# Stepwise substitutions in a minibinder against a bacterial LytTR-type domain

Target, a bacterial HTH LytTR-type domain-containing protein: MARLLAPASTAPAAPPLRWIRASSGELTHQVPVDQVLYFQADDKYTVVRTAQAEHLIRTPILELAAQLDPQQFQQVHRSTLVNLAALAGTRRDEASRLWLRLHGVAQELPVSRAYVHLFRAM

Starting binder, 66 residues: GLDEFLDALEADPELMRRFYYAEQKEDKAEQARVMKKLGFEDFAETFFEMEKDDDEIFEAFLRRNQ

Co-folded model of the target and the binder:
């Protein structure tokens, strides 16, 4: 039986990011990675959601996933990474779809079925 | 089925990287080629229907949080 925990990414030579730089006009925010609840990409930007605010960056989801600790951040959709440290609970519905509760997020977050196997090791 | 496909995908790191990269680019033809290489060609249509349904639910989550 093969052990399967994460995408084929191995530990990088450089340490994972500790903060996200988000620029808004002349202001640059240093967002601690531990404060991020989830990352959500749209057309050209990735939203960085914390309990207090949303910030915009240009880094794509796959590039973020490669630079973040894979034991802390897990992809749940092609456009979304979730901080597992913010995880408050999980639920499966009748269609075997996985739903996540995150501290600080009122709605349950769906997990795409392409990514549910990544939560089986929890 | 889905679990068997995902298990096979996780067992092949190179094909796993190709598959999720193709998903990021919304390149279903490339996703289907990976599925065929793993022996899941007949499951591909069902998988893409699952992805479509999941995308719709995920979009609804985004609207409620915005």
């Amino acid at each position: 039986m093969a052990r399967l925990l994460a995408p084929a990414s191995t530990a990088p030579a450089a340490p994972p990011l500790r903060w996200i730089r988000a620029s808004s006009g002349e202001l640059t925010h240093q967002v601690p990675v531990d404060q991020v609840l989830y990352f959500q990409a749209d057309d050209k930007y990735t939203v960085v959601r914390t309990a207090q605010a949303e910030h915009l960056i240009r880094t794509p989801i796959l590039e973020l996933a490669a630079q973040l600790d894979p034991q802390q951040f897990q992809q749940v959709h092609r456009s979304t990474l979730v901080n597992l440290a913010a995880l408050a609970g999980t639920r499966r519905d009748e269609a075997s779809r996985l739903w996540l509760r995150l501290h600080g997020v009122a709605q349950e977050l769906p997990v795409s079925r392409a990514y549910v196997h990544l939560f089986r090791a929890m | 089925g889905l679990d068997e496909f995902l298990d096979a995908l996780e067992a092949d790191p190179e094909l796993m990287r190709r598959f999720y990269y193709a998903e990021q680019k919304e390149d279903k033809a490339e996703q289907a080629r990976v599925m065929k290489k793993l022996g899941f060609e007949d499951f591909a249509e069902t998988f893409f229907e699952m992805e479509k349904d999941d995308d719709e639910i995920f979009e609804a989550f985004l609207r409620r949080n915005q």

The binder began with helices 1, 2 and 4 against the target. Helix 4 ran from the target's R113 loop across its H77, R97, W99 and P110 to Q40 and Q107. Helix 2 lay against target L62, R78, A114 and Y115, while helix 1 reached target R113, H117 and R120.

All structures and outcomes here came from structure prediction, and none was tested experimentally. Every substitution was made in the binder, starting from the working design, meaning the best one up to that step.

## 1. K28->R

K28->R was a probable wash for binding. The lysine, in helix 3, had no consistent target contact. The arginine brought its positive charge near target R78, with no gain in pairing, and binder E23 lost its hydrogen bond to target Y115. The starting design stayed.

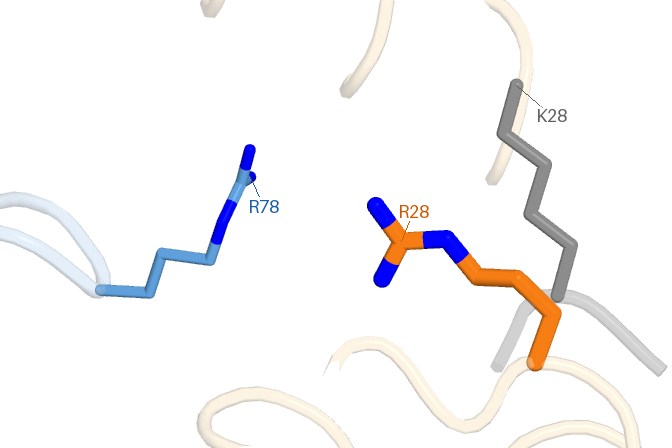
K28->R near target R78, with the old side chain gray, the new one orange and the target's residues blue. The close-ups each come from a single predicted structure, whose polar contacts are dashed; some don't hold up in repeat predictions, and the text doesn't count them.

## 2. F61->L and N65->L

With F61->L and N65->L, the predicted interaction lost a great deal of strength against the working design. In helix 4, F61 had lain along target Q107 through P110, and N65 against Q107. The variant could not be placed reliably. Losing the broad aromatic face may have mattered, but neither substitution was tested alone, and both were dropped.

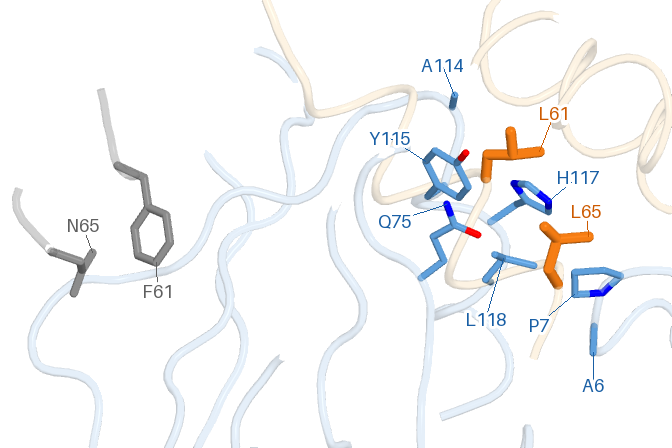
F61->L and N65->L laid onto the earlier pose, with target residues including Q75, A114, Y115 and H117.

## 3. D53->Q

The D53->Q variant was expected to bind about as well as the working design. The helix 4 aspartate had only grazed target R97 and R113. Glutamine hydrogen-bonded to R113, but binder E10 lost its salt bridge to target R120, perhaps an even trade. D53 was retained.

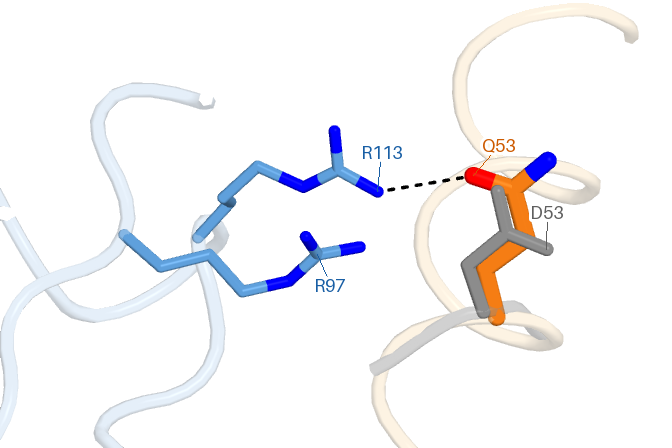
D53->Q beside target R97 and R113.

## 4. E26->N and I57->N

With E26->N and I57->N present, the binder's predicted hold tightened greatly. Loop residue E26 had rested against target R78, which N26 hardly reached. In helix 4, N57 kept the isoleucine's contacts with target R97 and W99 but left P110.

Binder D53 now formed salt bridges with target R97 and R113, and binder D3 with target R120. Binder E10 lost its bridge to R120, D55 its hydrogen bond to target H77, and F58 its contact with target T80. Better charge pairing may explain the gain, though neither substitution can take the credit alone. Both entered the working design.

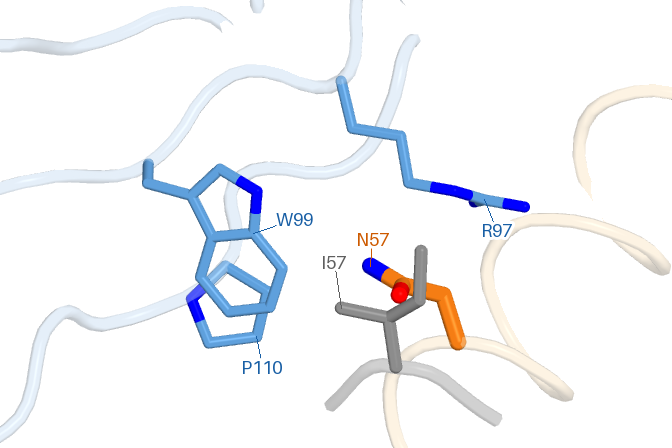
I57->N with target R97, W99 and P110.

## 5. E51->M

E51->M was a probable improvement in binding. The helix 4 glutamate had made no lasting contact, whereas methionine packed against target R113 and A114. Binder D54 also gained a hydrogen bond to target S112. A long, flexible, nonpolar side chain plausibly suited the alanine and the aliphatic stem of the arginine. M51 was carried forward.

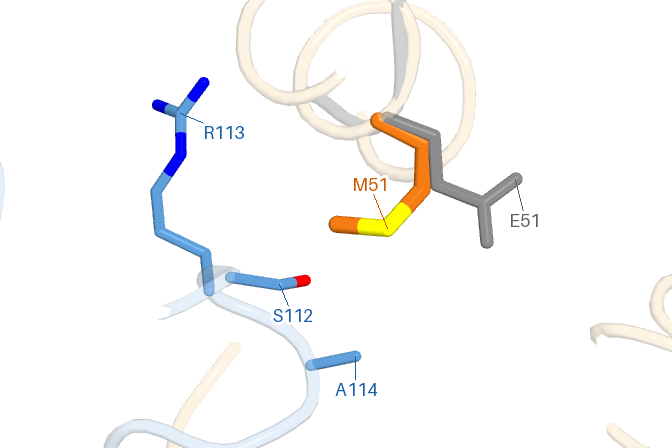
E51->M beside target S112, R113 and A114.

## 6. D54->N

The modelled interaction of the D54->N variant was far weaker than the working design's. From helix 4, D54 had packed against target S112 and R113, hydrogen-bonding to the serine and the arginine's backbone while pairing with its charge. With asparagine, no dependable binding arrangement emerged. Since the two side chains are nearly the same size, the carboxylate itself seemed to be what mattered. D54 stayed.

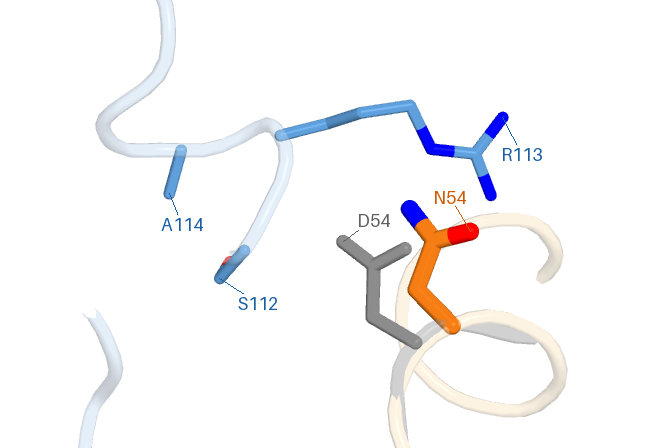
D54->N laid onto the earlier pose, with target S112, R113 and A114.

## 7. E23->S and D54->K

The variant carrying E23->S and D54->K was expected to bind far less tightly than the working design. E23, in helix 2, had packed against target R78 and Y115, hydrogen-bonding to R78 through its backbone and also to Y115. Serine has much less reach, and lysine put a positive charge where D54 had paired with target R113. The binder's placement became uncertain. Losing D54 could have sufficed, so the cost of S23 remained unknown. Neither was kept.

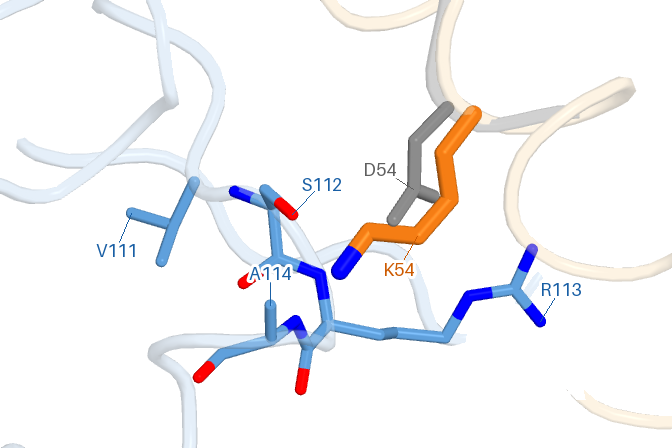
D54->K laid onto the earlier pose, with target V111 through A114.

## 8. D54->F

With D54->F, the predicted hold loosened sharply, and the binder had no trustworthy position on the target. A phenyl ring can supply neither the hydrogen bonds nor the charge that aspartate had offered target S112 and R113, which probably explains the loss. It was discarded.

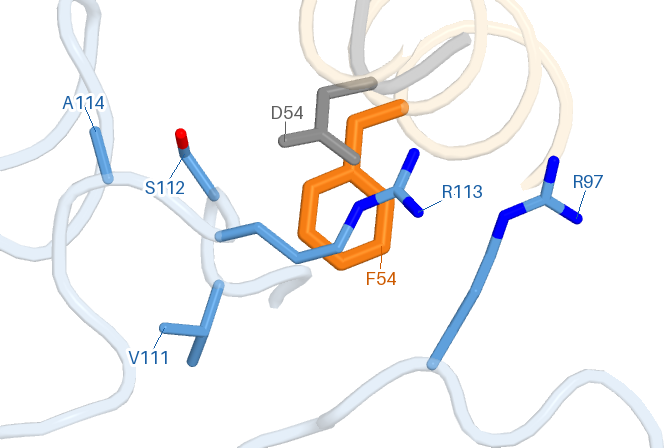
D54->F laid onto the earlier pose, with target R97 and V111 through A114.

## 9. L2->Y

L2->Y was a probable impairment of binding, and a large one. The helix 1 leucine had packed against target R113. Tyrosine did so too and added a hydrogen bond to its backbone, while binder Y20 gained a hydrogen bond to target H117. However, binder L6 moved from target A114 toward R120, and binder Y21 and E23 lost their packing against target L62 and R78, respectively. The ring may have disturbed the seating of both helices. L2 was retained.

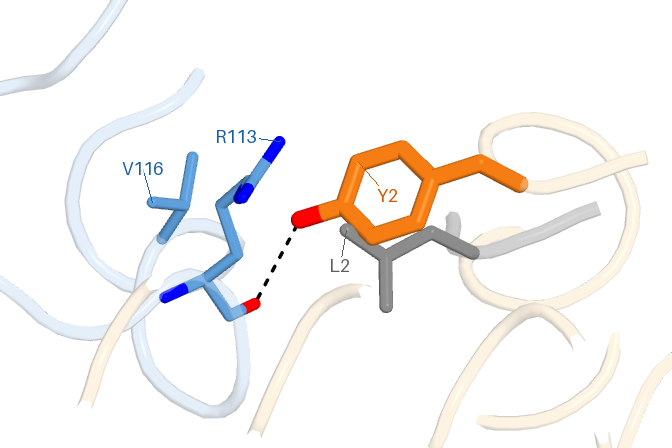
L2->Y beside target R113 and V116.

## 10. Q24->N and M51->V

With Q24->N and M51->V, the predicted interaction lost strength against the working design. In helix 2, N24 still touched target L62 but traded the glutamine's hydrogen bond to the target R78 backbone for one to Q75. V51 only brushed the surface that methionine had covered. Binder E23 also lost its packing against target R78 and its hydrogen bond to Y115, although binder E10 regained its salt bridge to target R120. Shorter reach at either position could have been responsible. Both were dropped.

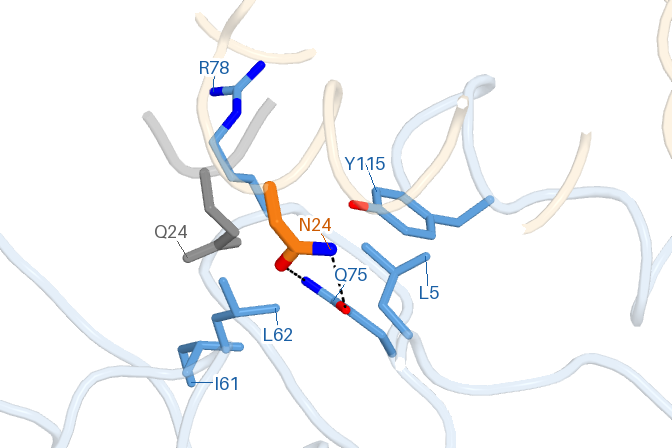
Q24->N among target residues including L62, Q75, R78 and Y115.

## 11. F58->M

The F58->M variant was expected to bind about as well as the working design. In helix 4, methionine preserved the packing against target Q40, H77 and P110, losing that with S79. Binder L62 replaced F61 against target Q40, and the binder's D54 backbone gained a hydrogen bond to target H77. Nonpolar bulk apparently served without a ring, but with no clear gain F58 stayed.

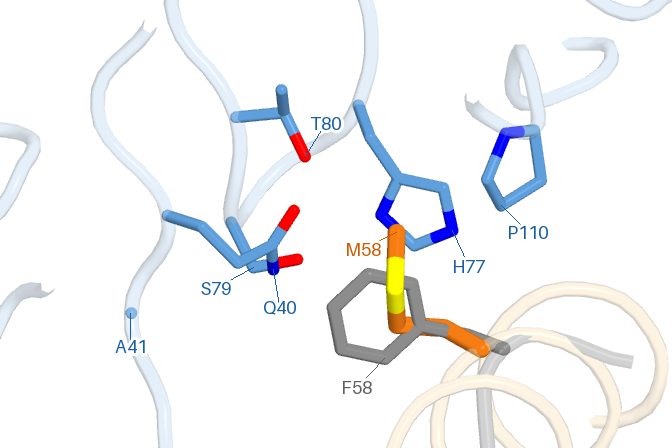
F58->M among target residues including Q40, H77, S79 and P110.

## 12. Y20->D and F58->E

With Y20->D and F58->E, the modelled hold loosened greatly. Y20, in helix 2, had packed against target L4 and Y115 and hydrogen-bonded to the A114 backbone. D20 made only a hydrogen bond to target H117. E58 hydrogen-bonded to target H77, S79 and T80 but gave up Q40 and P110. The new polar contacts probably could not repay the lost aromatic packing and the cost of stripping water from carboxylates. The blame could not be divided, and neither was kept.

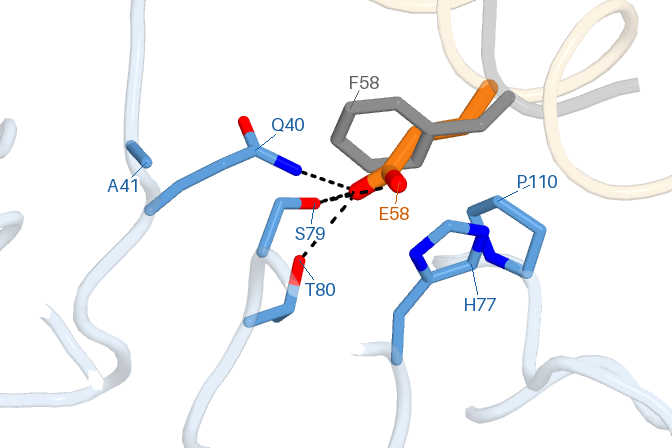
F58->E among target residues including Q40, H77, S79, T80 and P110.

## 13. E10->F and N57->D

Together, E10->F and N57->D probably impaired binding severely. In helix 1, F10 kept the contact with target H117 and added L118, while D57 formed a salt bridge with target R97. Yet binder D53 lost its bridge to target R113, D54 its packing against target S112, and F61 its contact with target Q40. Another acid close to binder D53 and D54 may have upset their arrangement, but F10 could also have been responsible. Both were rejected.

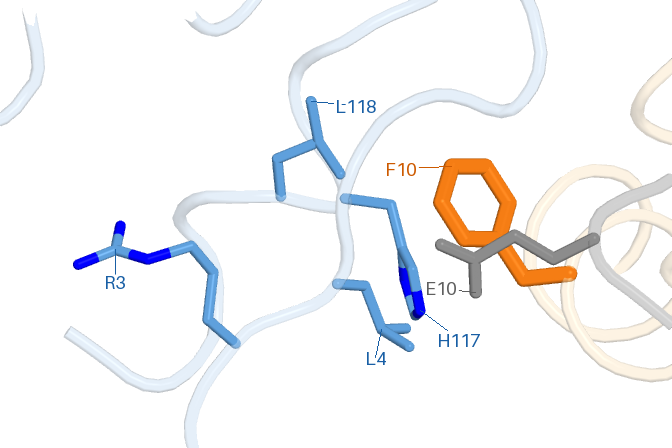
E10->F with target R3, L4, H117 and L118.

## 14. N57->F

The N57->F variant lost much of the working design's predicted binding strength. Asparagine had sat against target R97, and with phenylalanine no reliable complex was found. Isoleucine had been accommodated here at the start, so the ring's size or shape was a likelier problem than its nonpolar character. N57 stayed.

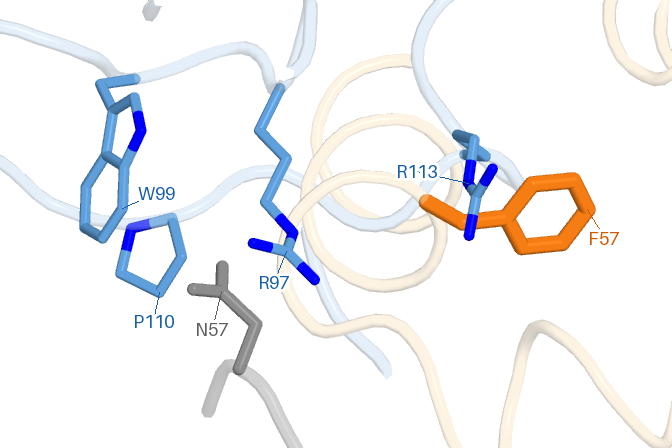
N57->F laid onto the earlier pose, with target R97, W99, P110 and R113.

## 15. D54->K and D55->V

The variant with D54->K and D55->V was expected to bind much less tightly than the working design, and its position on the target was unresolved. By now, D55 in helix 4 only skimmed target H77 and R78. Reversing the charge that faced target R113 could account for the result, leaving the effect of valine unknown. Neither was adopted.

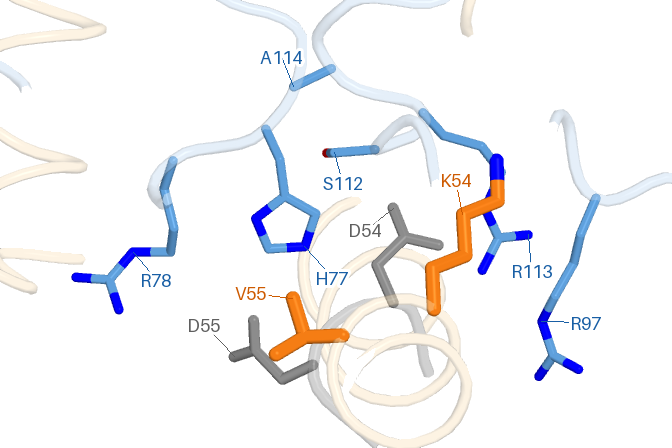
D54->K and D55->V laid onto the earlier pose, with target residues including H77, R78, S112 and R113.

## 16. Y21->H and M50->Q

With Y21->H and M50->Q, the predicted hold loosened. In helix 2, the smaller histidine lost the tyrosine's contact with target L62. In helix 4, Q50 preserved both the packing and the backbone hydrogen bond to target R113. Binder E23 gained a salt bridge to target R78 but lost its packing there and its hydrogen bond to Y115. The contacts pointed toward position 21, though it was not tested alone. The working design stood.

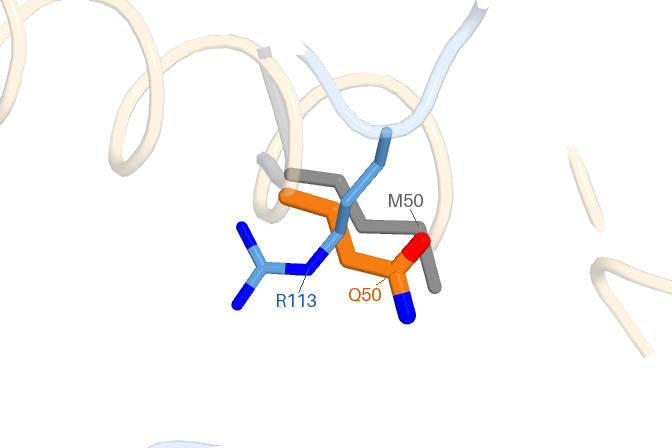
M50->Q beside target R113.

## 17. Y20->W and D54->Y

Y20->W with D54->Y was another probable impairment of binding, again large, and gave no convincing placement. Tryptophan removed the hydroxyl from the ring that had lain against target Y115, and tyrosine put a bulky, neutral group in place of the acid at target S112 and R113. Given the earlier results at position 54, this said little about W20. Both were dropped.

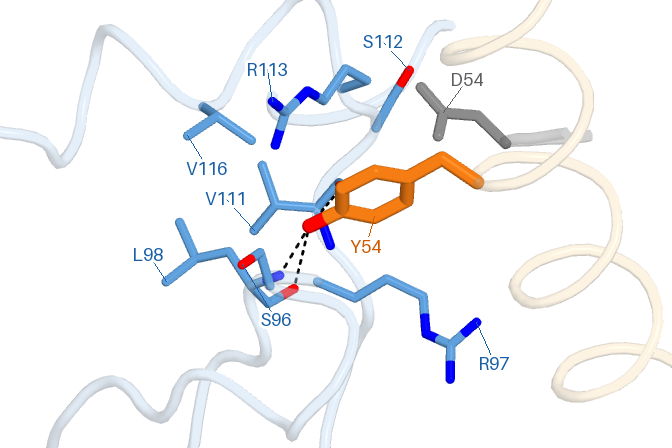
D54->Y among target residues including R97, V111, S112 and R113.

## 18. K25->N and F61->Y

With K25->N and F61->Y, the predicted interaction gained strength over the working design. K25, in helix 2, had no regular target contact, and N25 only grazed target L62. Y61 kept the ring against target Q40 and P110, exchanged W99 and Q107 for L109, and added a hydrogen bond to Q40. Adding a polar contact while preserving aromatic packing was the more plausible source of the gain, although N25 may have contributed. Both were carried forward.

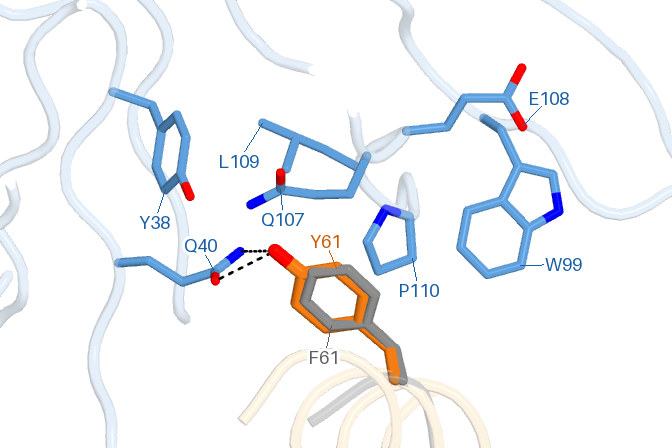
F61->Y among target residues including Q40, W99, Q107, L109 and P110.

## 19. L2->M

The L2->M variant was expected to bind far less tightly than the working design. Methionine scarcely touched target R113, where leucine had packed, and binder Q24 lost a hydrogen bond to the target L62 backbone. These modest changes did not fully explain so large a loss, though together with the tyrosine result they suggested a preference for leucine's shape. L2 stayed.

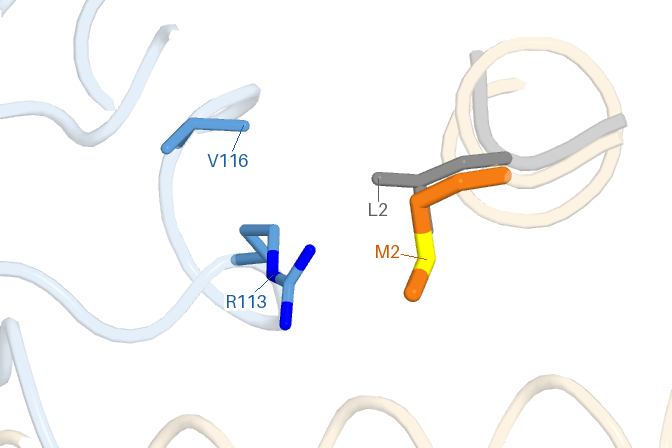
L2->M beside target R113 and V116.

## The resulting design

The best design came from step 18 and carried K25->N, E26->N, E51->M, I57->N and F61->Y. It was predicted to bind far better than the starting design, with a confidently modelled interface.

Final binder: GLDEFLDALEADPELMRRFYYAEQNNDKAEQARVMKKLGFEDFAETFFEMMKDDDENFEAYLRRNQ

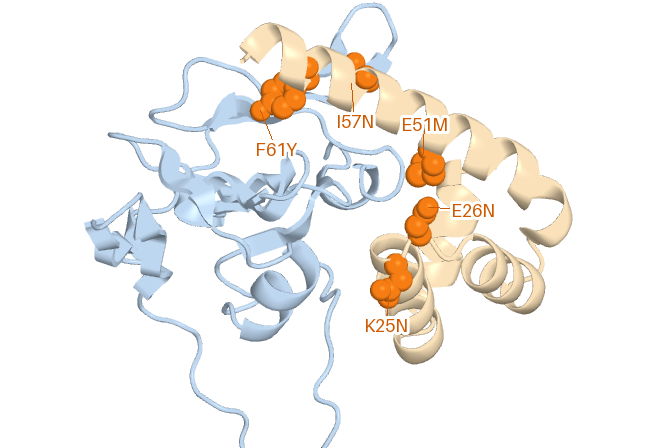
The whole final complex, with the target pale blue, the binder pale orange and the side chains that differ from the start as orange spheres.

## What this target wants from a binder

The predictions favored a mixture of charge pairing and nonpolar packing around the target's S112, R113 and A114. Aspartate at binder position 54 was the clearest requirement, since even asparagine was heavily penalized. Binder D53 paired with target R97 and R113, although glutamine had been tolerated before those bridges formed. Leucine at position 2 and methionine at 51 supplied the preferred packing.

Farther along helix 4, the predictions favored a modest, neutral side chain at 57, nonpolar bulk such as phenylalanine or methionine at 58, and an aromatic ring at 61, where tyrosine could also hydrogen-bond to target Q40. In helix 2, the best design retained Y20, Y21, E23 and Q24 against target L62, R78, A114 and Y115. The evidence for these helix 2 residues, and for the choice at 61, came from paired substitutions and was less certain.

The predictions argued against replacing D54 or L2, placing a large ring at 57, or trading aromatic packing for acids at 20 and 58 together. A new hydrogen bond or salt bridge was no assurance of better predicted binding when established contacts were lost elsewhere.